# Side-chain replacements in a minibinder for an ArsR-family regulator

The target was a bacterial transcriptional regulator of the ArsR family, and the starting design was a 70-residue minibinder. All structures and outcomes here are model predictions, so experiments might tell a different story.

Target sequence: MHPNIEAKAKVFKALGHPSRLAIVEALCDGELCVCDIVPVVGRDISTVSKHLSLLKEAGILQHSKRGTNVYYRLAMDCVPGFLSCLENFLGKRFEEQARAYASNSIKKM

Starting design: GPEISDEELEMLVAFIEGAKKTADDMTPEEKEEARRLVEGMAEFVNINSKSPEKKARMQRVADAALRALS

Predicted starting complex, target first:
């Protein structure tokens, strides 16, 4: 496997979890503190911290301390483009499922 | 449209393998969402590839992940 492809595959593998996708999507608009990330995932803080660590190890996120809080941000410019591509992979074949998601998420407006 | 490249297939397979690997750590809601994503990717390849080999590989990978996500 070409080294560039292997590095990209590692990133895609790390994104292969709904909670990790939700974290990355939430960070597309800028950095967030852990306290704001926890509700996005809807799991306990130890589970969310594990996901954040995995994403950081894969190079997808980085963190910084700001006052007494730890903030996370996207470290890879290509990730928002990947999320857009993922939505396109749902295609017309799954239009009903995509419409149902959009209706429930009209709220995520 | 253009055939799915080997690189695109490898990225989809890697994503699905990640979901399979961590399925035991998922809630029922997370498993349901992961199953939808895996099924969507498998269907995308089935519709958009002319390669029986790529279709068969994606189906095998997806089936294994769906069993883990059940």
């Amino acid at each position: 496997m070409h080294p560039n492809i292997e590095a990209k595959a590692k990133v895609f593998k790390a994104l292969g979890h709904p909670s990790r996708l939700a974290i990355v999507e939430a960070l597309c608009d800028g950095e967030l503190c852990v306290c704001d990330i926890v509700p996005v995932v809807g799991r306990d803080i130890s589970t969310v911290s594990k996901h954040l660590s995995l994403l950081k190890e894969a190079g997808i996120l980085q963190h910084s301390k700001r006052g007494t809080n730890v903030y996370y941000r996207l470290a890879m410019d290509c990730v928002p483009g990947f999320l857009s591509c993922l939505e396109n992979f749902l295609g017309k074949r799954f239009e009903e499922q995509a419409r149902a998601y959009a209706s429930n998420s009209i709220k995520k407006m | 449209g253009p055939e799915i490249s080997d690189e695109e297939l490898e990225m989809l397979v890697a994503f699905i393998e990640g979901a399979k690997k961590t399925a035991d750590d998922m809630t029922p809601e997370e498993k349901e969402e992961a199953r939808r994503l895996v099924e969507g990717m498998a269907e995308f390849v089935n519709i958009n590839s002319k390669s029986p080999e790529k279709k068969a590989r994606m189906q095998r990978v997806a089936d294994a992940a769906l069993r883990a996500l059940s």

The binder met the target through two helices and the loop between them. Its first helix ran along the target from Ile5 to Gly16, with binder Phe15 also reaching target Leu21 and Leu86. The loop lay against target His17, Pro18 and Arg43, and the second helix continued past target Pro18 and Ser19 to Phe89 and Arg93.

Each variant carried one replacement and was compared with the parent sequence, meaning the best design up to that point.

## 1. Binder position 43

Glutamine in place of Glu43 was likely a wash for predicted binding. In the second helix, the glutamate had formed a salt bridge with target Arg93, whereas the neutral amide found no lasting partner. That bridge apparently contributed little, and the parent sequence was kept.

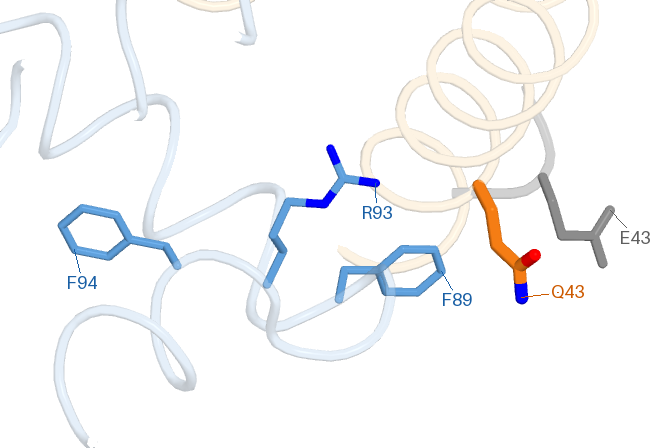
Glutamine in place of Glu43 near target Phe89, Arg93 and Phe94, with the old side chain gray, the new one orange and target residues blue. Dashes in these pictures mark polar contacts in a single prediction; only those that persist from model to model count as bonds in the text.

## 2. Binder position 21

With glutamate in place of Lys21, predicted binding was stronger than for the parent sequence. This first-helix lysine had sat near target Lys13, positive beside positive. Glutamate formed a salt bridge there, and binder Ala14 gained contact with Lys13 too. Exchanging repulsion for attraction probably explained the gain, and this variant became the parent sequence.

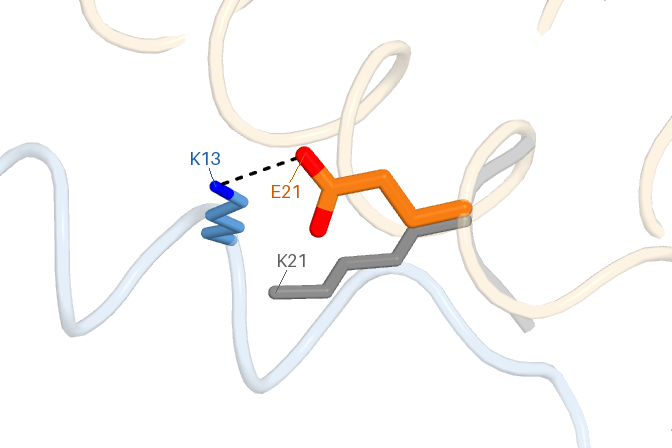
Glutamate in place of Lys21, with target Lys13.

## 3. Binder position 33

The binder bearing isoleucine in place of Glu33 performed like the parent sequence in the predictions. Isoleucine kept the second helix's contact with target Pro18 and also reached Tyr101, while binder Glu43 lost its bridge to target Arg93. The extra nonpolar contact brought no net benefit, so Glu33 stayed.

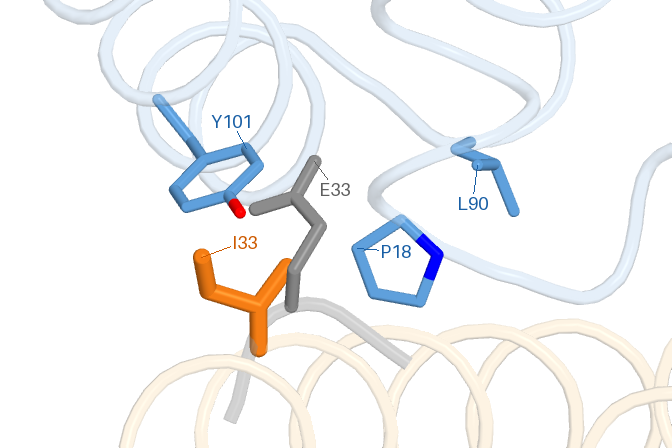
Isoleucine in place of Glu33, with target Pro18, Leu90 and Tyr101.

## 4. Binder position 26

Tryptophan in place of Met26 appeared, in the model, to render the binder far less potent at binding. The loop methionine had rested against target His17 and Pro18, but the variant could not be placed reliably on the target. A rigid indole may not have fitted where a slender, flexible chain did. Met26 was retained.

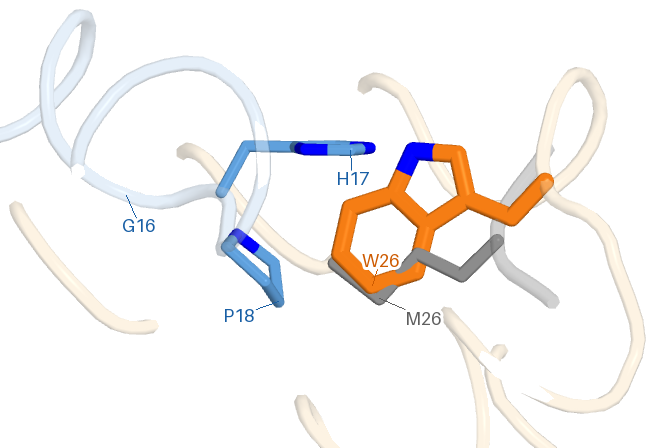
Tryptophan in place of Met26, with target Gly16, His17 and Pro18.

## 5. Binder position 7

The variant with aspartate in place of Glu7 lost predicted affinity and was set aside. Early in the first helix, glutamate had made a salt bridge with target Lys8. Aspartate touched target Ile5 instead, and binder Ala14 lost contact with target Lys13. The charge was unchanged, but a chain one carbon shorter probably reached Lys8 less well.

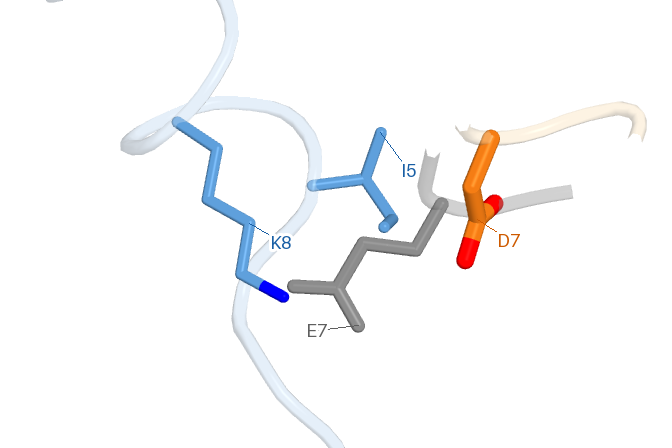
Aspartate in place of Glu7, with target Ile5 and Lys8.

## 6. Binder position 7

Tyrosine in place of Glu7 was likely a large setback for predicted binding. It lay against target Lys8 but, being uncharged, could not reproduce the salt bridge. Together with the aspartate result, this suggested that the site needed both charge and reach. Glu7 remained.

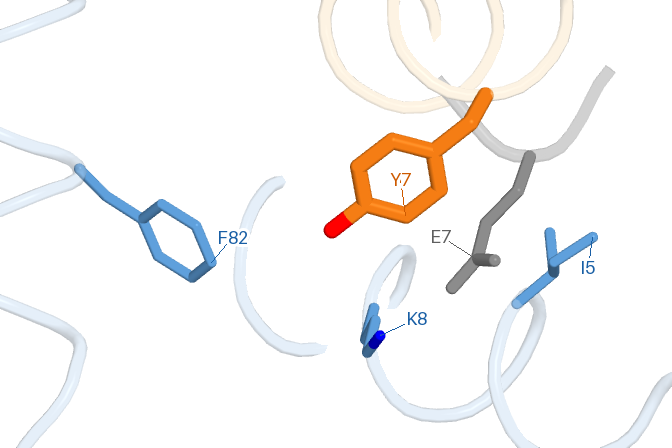
Tyrosine in place of Glu7, with target Ile5, Lys8 and Phe82.

## 7. Binder position 14

With glutamine in place of Ala14, computed binding was about the same as for the parent sequence. This first-helix alanine had touched target Ala9 and Lys13, and glutamine kept only the Ala9 contact. The site seemed to tolerate a longer polar chain without rewarding it, so alanine was kept.

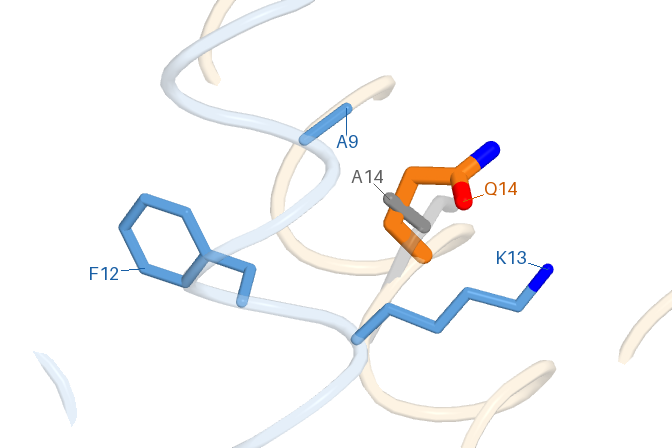
Glutamine in place of Ala14, with target Ala9, Phe12 and Lys13.

## 8. Binder position 18

The binder bearing glutamate in place of Gly18 was predicted to outperform the parent sequence. Glycine, in the first helix, had only grazed target Lys13 and Gly16. Glutamate settled against both and formed salt bridges with target Lys13 and Arg20, although binder Met11 lost contact with target Ala9. An acid seemed well suited to this basic patch, and the replacement was carried forward.

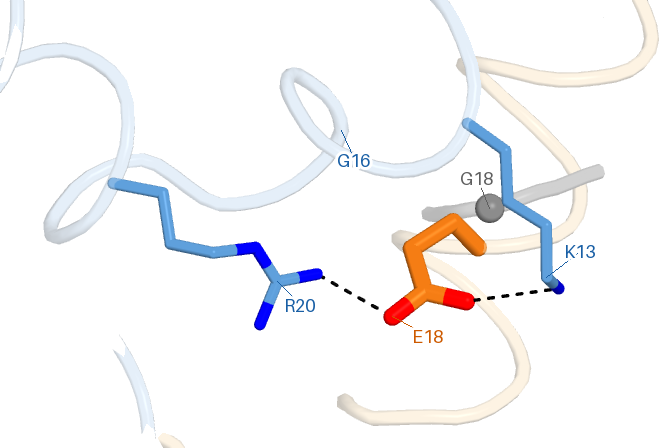
Glutamate in place of Gly18, with target Lys13, Gly16 and Arg20.

## 9. Binder position 19

Glycine in place of Ala19 appeared to make the binder more potent at binding in the model. Both residues formed the same backbone-to-backbone hydrogen bond from the first helix to target Gly16, so the contacts did not explain the gain. Removing the methyl group may have eased a close approach. The new parent sequence carried Glu18, Gly19 and Glu21.

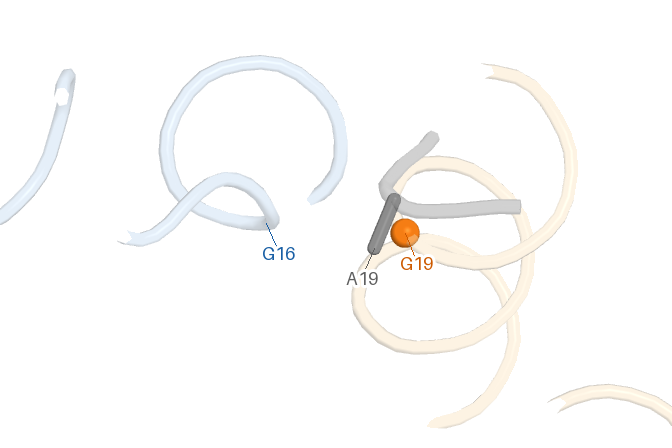
Glycine in place of Ala19, with target Gly16.

## 10. Binder position 21

The variant with methionine in place of Glu21 lost computed affinity. The salt bridge to target Lys13 vanished, methionine made no persistent contact of its own, and binder Glu30 lost touch with target Pro18. A nonpolar chain was probably a poor neighbour for the charged lysine, and Glu21 stayed.

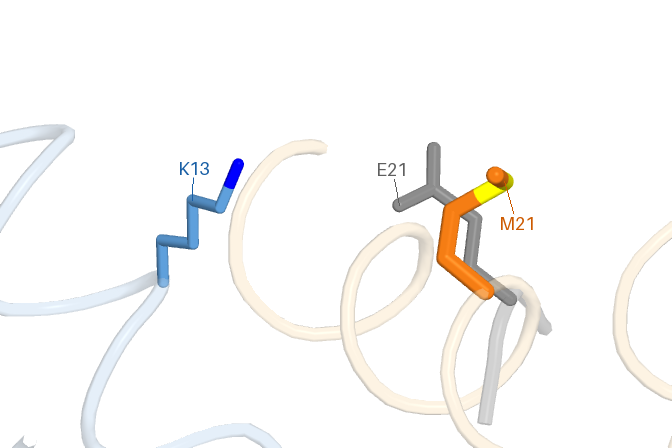
Methionine in place of Glu21, with target Lys13.

## 11. Binder position 27

Serine in place of Thr27 likely made little difference to predicted binding. The loop threonine had leaned against target Arg43, which serine, lacking a methyl group, merely brushed. Close contact here seemed to matter little, and the parent sequence was unchanged.

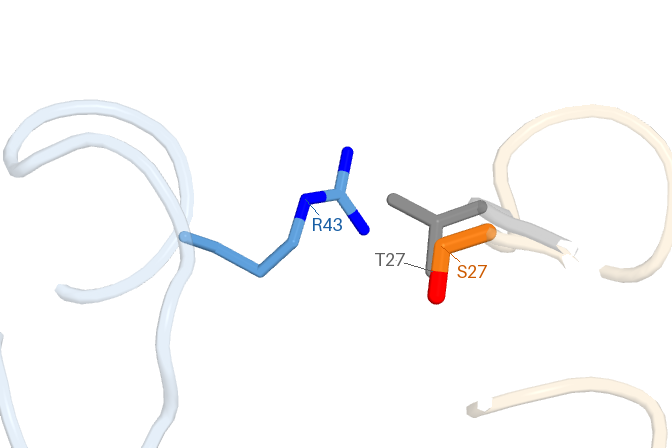
Serine in place of Thr27, with target Arg43.

## 12. Binder position 18

With arginine in place of Glu18, predicted binding was far weaker than for the parent sequence. Glutamate had contacted target Gly16 and bridged Lys13 and Arg20, whereas the arginine variant had no dependable bound arrangement. A bulky positive group was presumably repelled by those basic residues. Glu18 was retained.

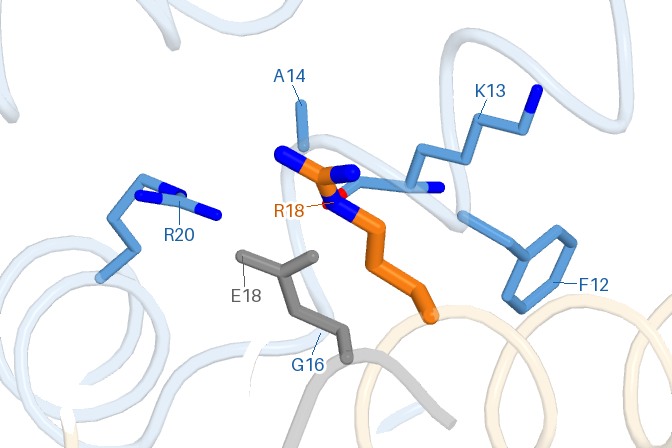
Arginine in place of Glu18, with target Phe12, Lys13, Gly16 and Arg20.

## 13. Binder position 21

The binder bearing glutamine in place of Glu21 performed like the parent sequence in the model, and was not adopted. The salt bridge gave way to a glancing contact with target Lys13. Since glutamine was tolerated and methionine was not, polarity may have mattered more than the bridge itself, at least with binder Glu18 also engaging that lysine.

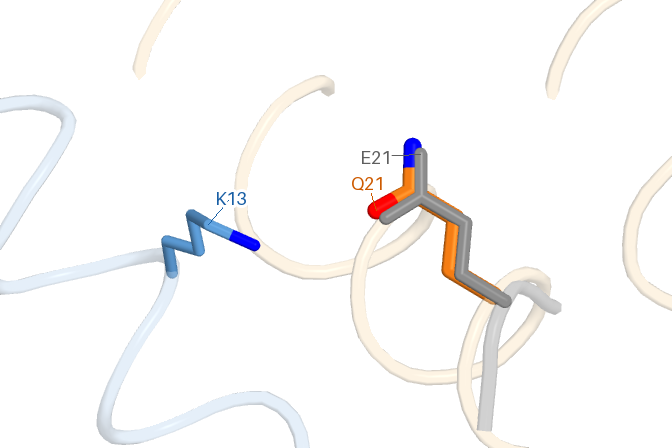
Glutamine in place of Glu21, with target Lys13.

## 14. Binder position 15

Valine in place of Phe15 appeared to leave the binder far less potent at binding in the predictions. From the first helix, the phenyl ring had nestled against target Leu15, Gly16 and Leu21. With valine, the model could not settle on a convincing complex. Its short, branched side chain probably left this hydrophobic site underfilled, and Phe15 was kept.

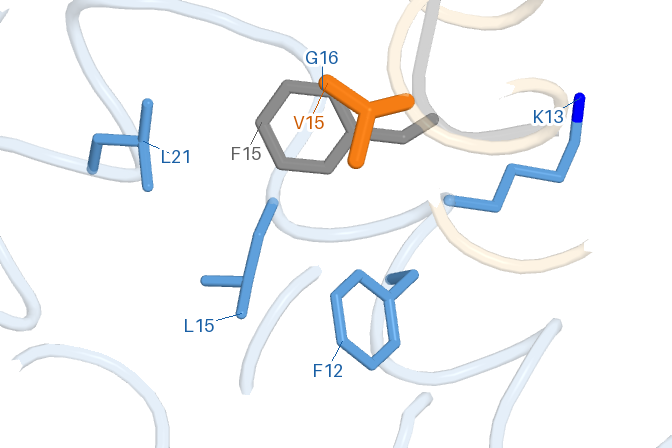
Valine in place of Phe15, with target Phe12, Leu15, Gly16 and Leu21.

## 15. Binder position 7

The variant with phenylalanine in place of Glu7 lost predicted affinity. In this parent sequence, glutamate touched target Ile5 and Lys8 and formed a salt bridge with the latter. Phenylalanine kept both contacts but not the bridge. As with tyrosine, an aromatic ring seemed unable to substitute for the charge pair, so Glu7 stayed.

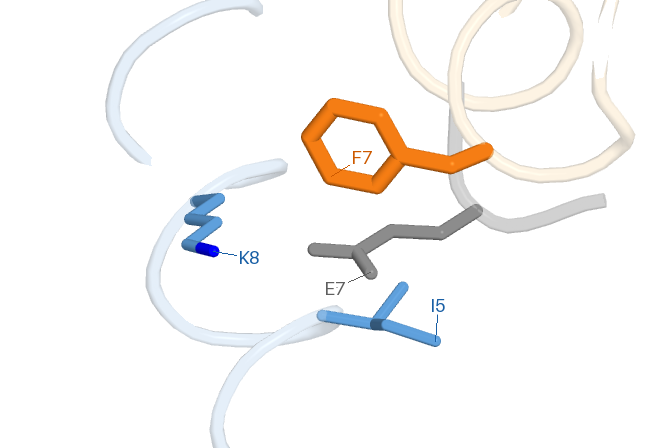
Phenylalanine in place of Glu7, with target Ile5 and Lys8.

## 16. Binder position 44

Tyrosine in place of Phe44 was likely a wash for computed binding. Either ring, projecting from the second helix, rested against target Phe89. The added hydroxyl apparently neither helped nor disturbed this aromatic pairing, and phenylalanine was retained.

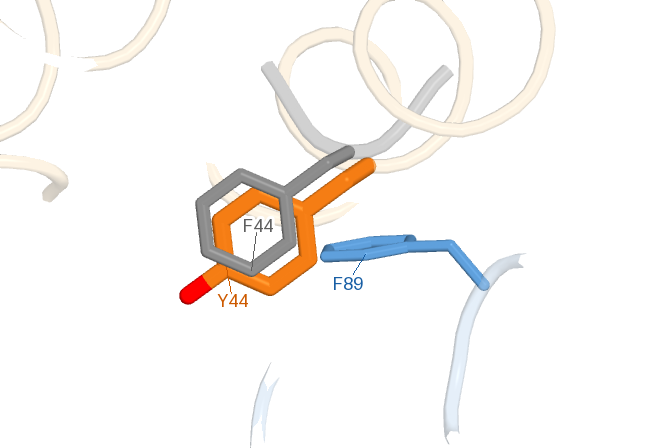
Tyrosine in place of Phe44, with target Phe89.

## 17. Binder position 21

With lysine in place of Glu21, restoring the starting residue, modelled binding was far weaker than for the parent sequence. A positive charge again faced target Lys13, and both Glu21's bridge and binder Glu18's bridge to that lysine were gone. Binder Phe15 gained contact with target Phe12, but the electrostatic cost apparently dominated. Glu21 remained.

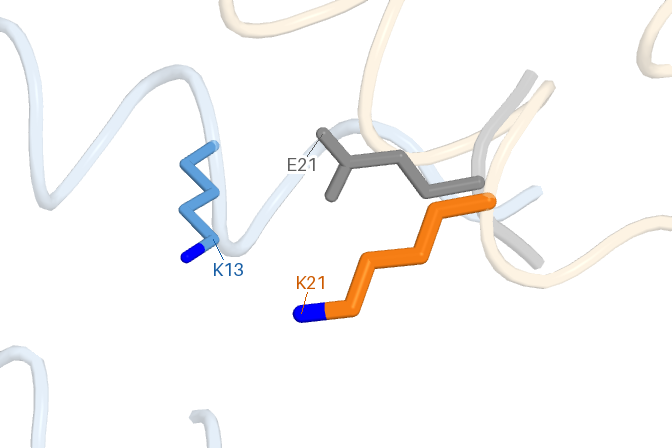
Lysine in place of Glu21, with target Lys13.

## 18. Binder position 33

The binder bearing tryptophan in place of Glu33 was predicted to underperform the parent sequence by a wide margin, and was set aside. Tryptophan still touched target Pro18, and binder Leu37 gained contact with target Leu90, so the contacts did not explain the loss. Because isoleucine had been tolerated, bulk was a more plausible cause than the missing charge.

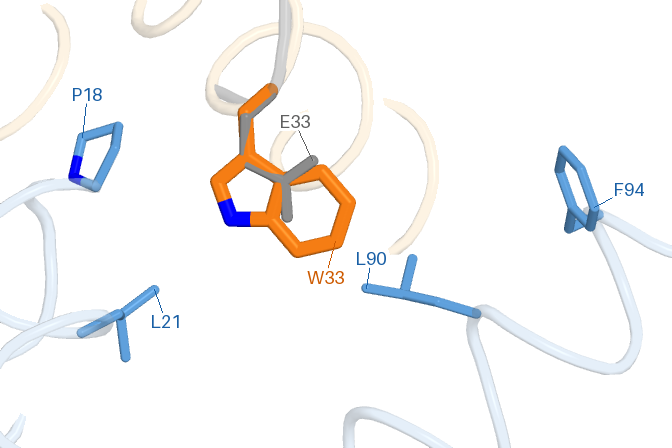
Tryptophan in place of Glu33, with target Pro18, Leu21, Leu90 and Phe94.

## The best design and what the predictions favored

The best design was variant 9, which combined glutamate in place of Lys21, glutamate in place of Gly18 and glycine in place of Ala19. It was predicted to bind far better than the starting design, with a confidently modelled interface.

Final design: GPEISDEELEMLVAFIEEGKETADDMTPEEKEEARRLVEGMAEFVNINSKSPEKKARMQRVADAALRALS

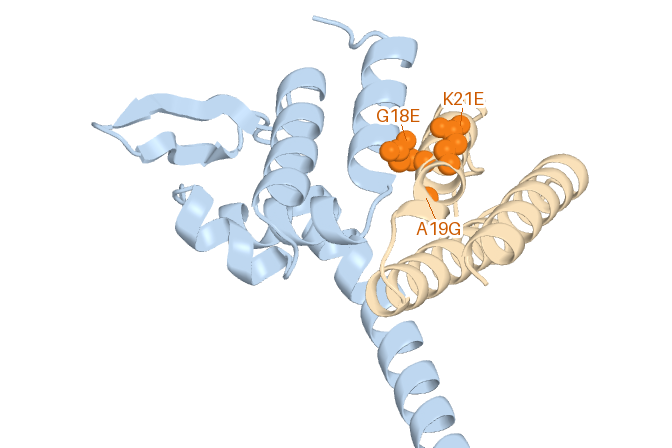
The whole final complex, with the target pale blue, the binder pale orange and side chains that differ from the start as orange spheres.

The predictions favored a first helix that answered the target's positive charges. Binder position 7 did best with glutamate, long enough to pair with target Lys8, and position 18 with glutamate bridging target Lys13 and Arg20. Position 21 suited glutamate or glutamine beside Lys13. Close to target Gly16, position 19 did better with glycine than alanine.

Among the nonpolar contacts, the predictions favored the large ring of binder Phe15 against target Leu15 and Leu21, and flexible Met26 against target His17 and Pro18. Binder Glu30, which engaged target Pro18, Ser19 and Arg43, was never varied, so its importance remained untested. Positions 14, 27, 33, 43 and 44 each accepted a substitute without gain.

The changes to avoid, according to the predictions, were positive charge at binder positions 18 and 21, methionine at 21, a shorter acid or an aromatic ring at 7, a small side chain such as valine at 15, and tryptophan at 26 or 33.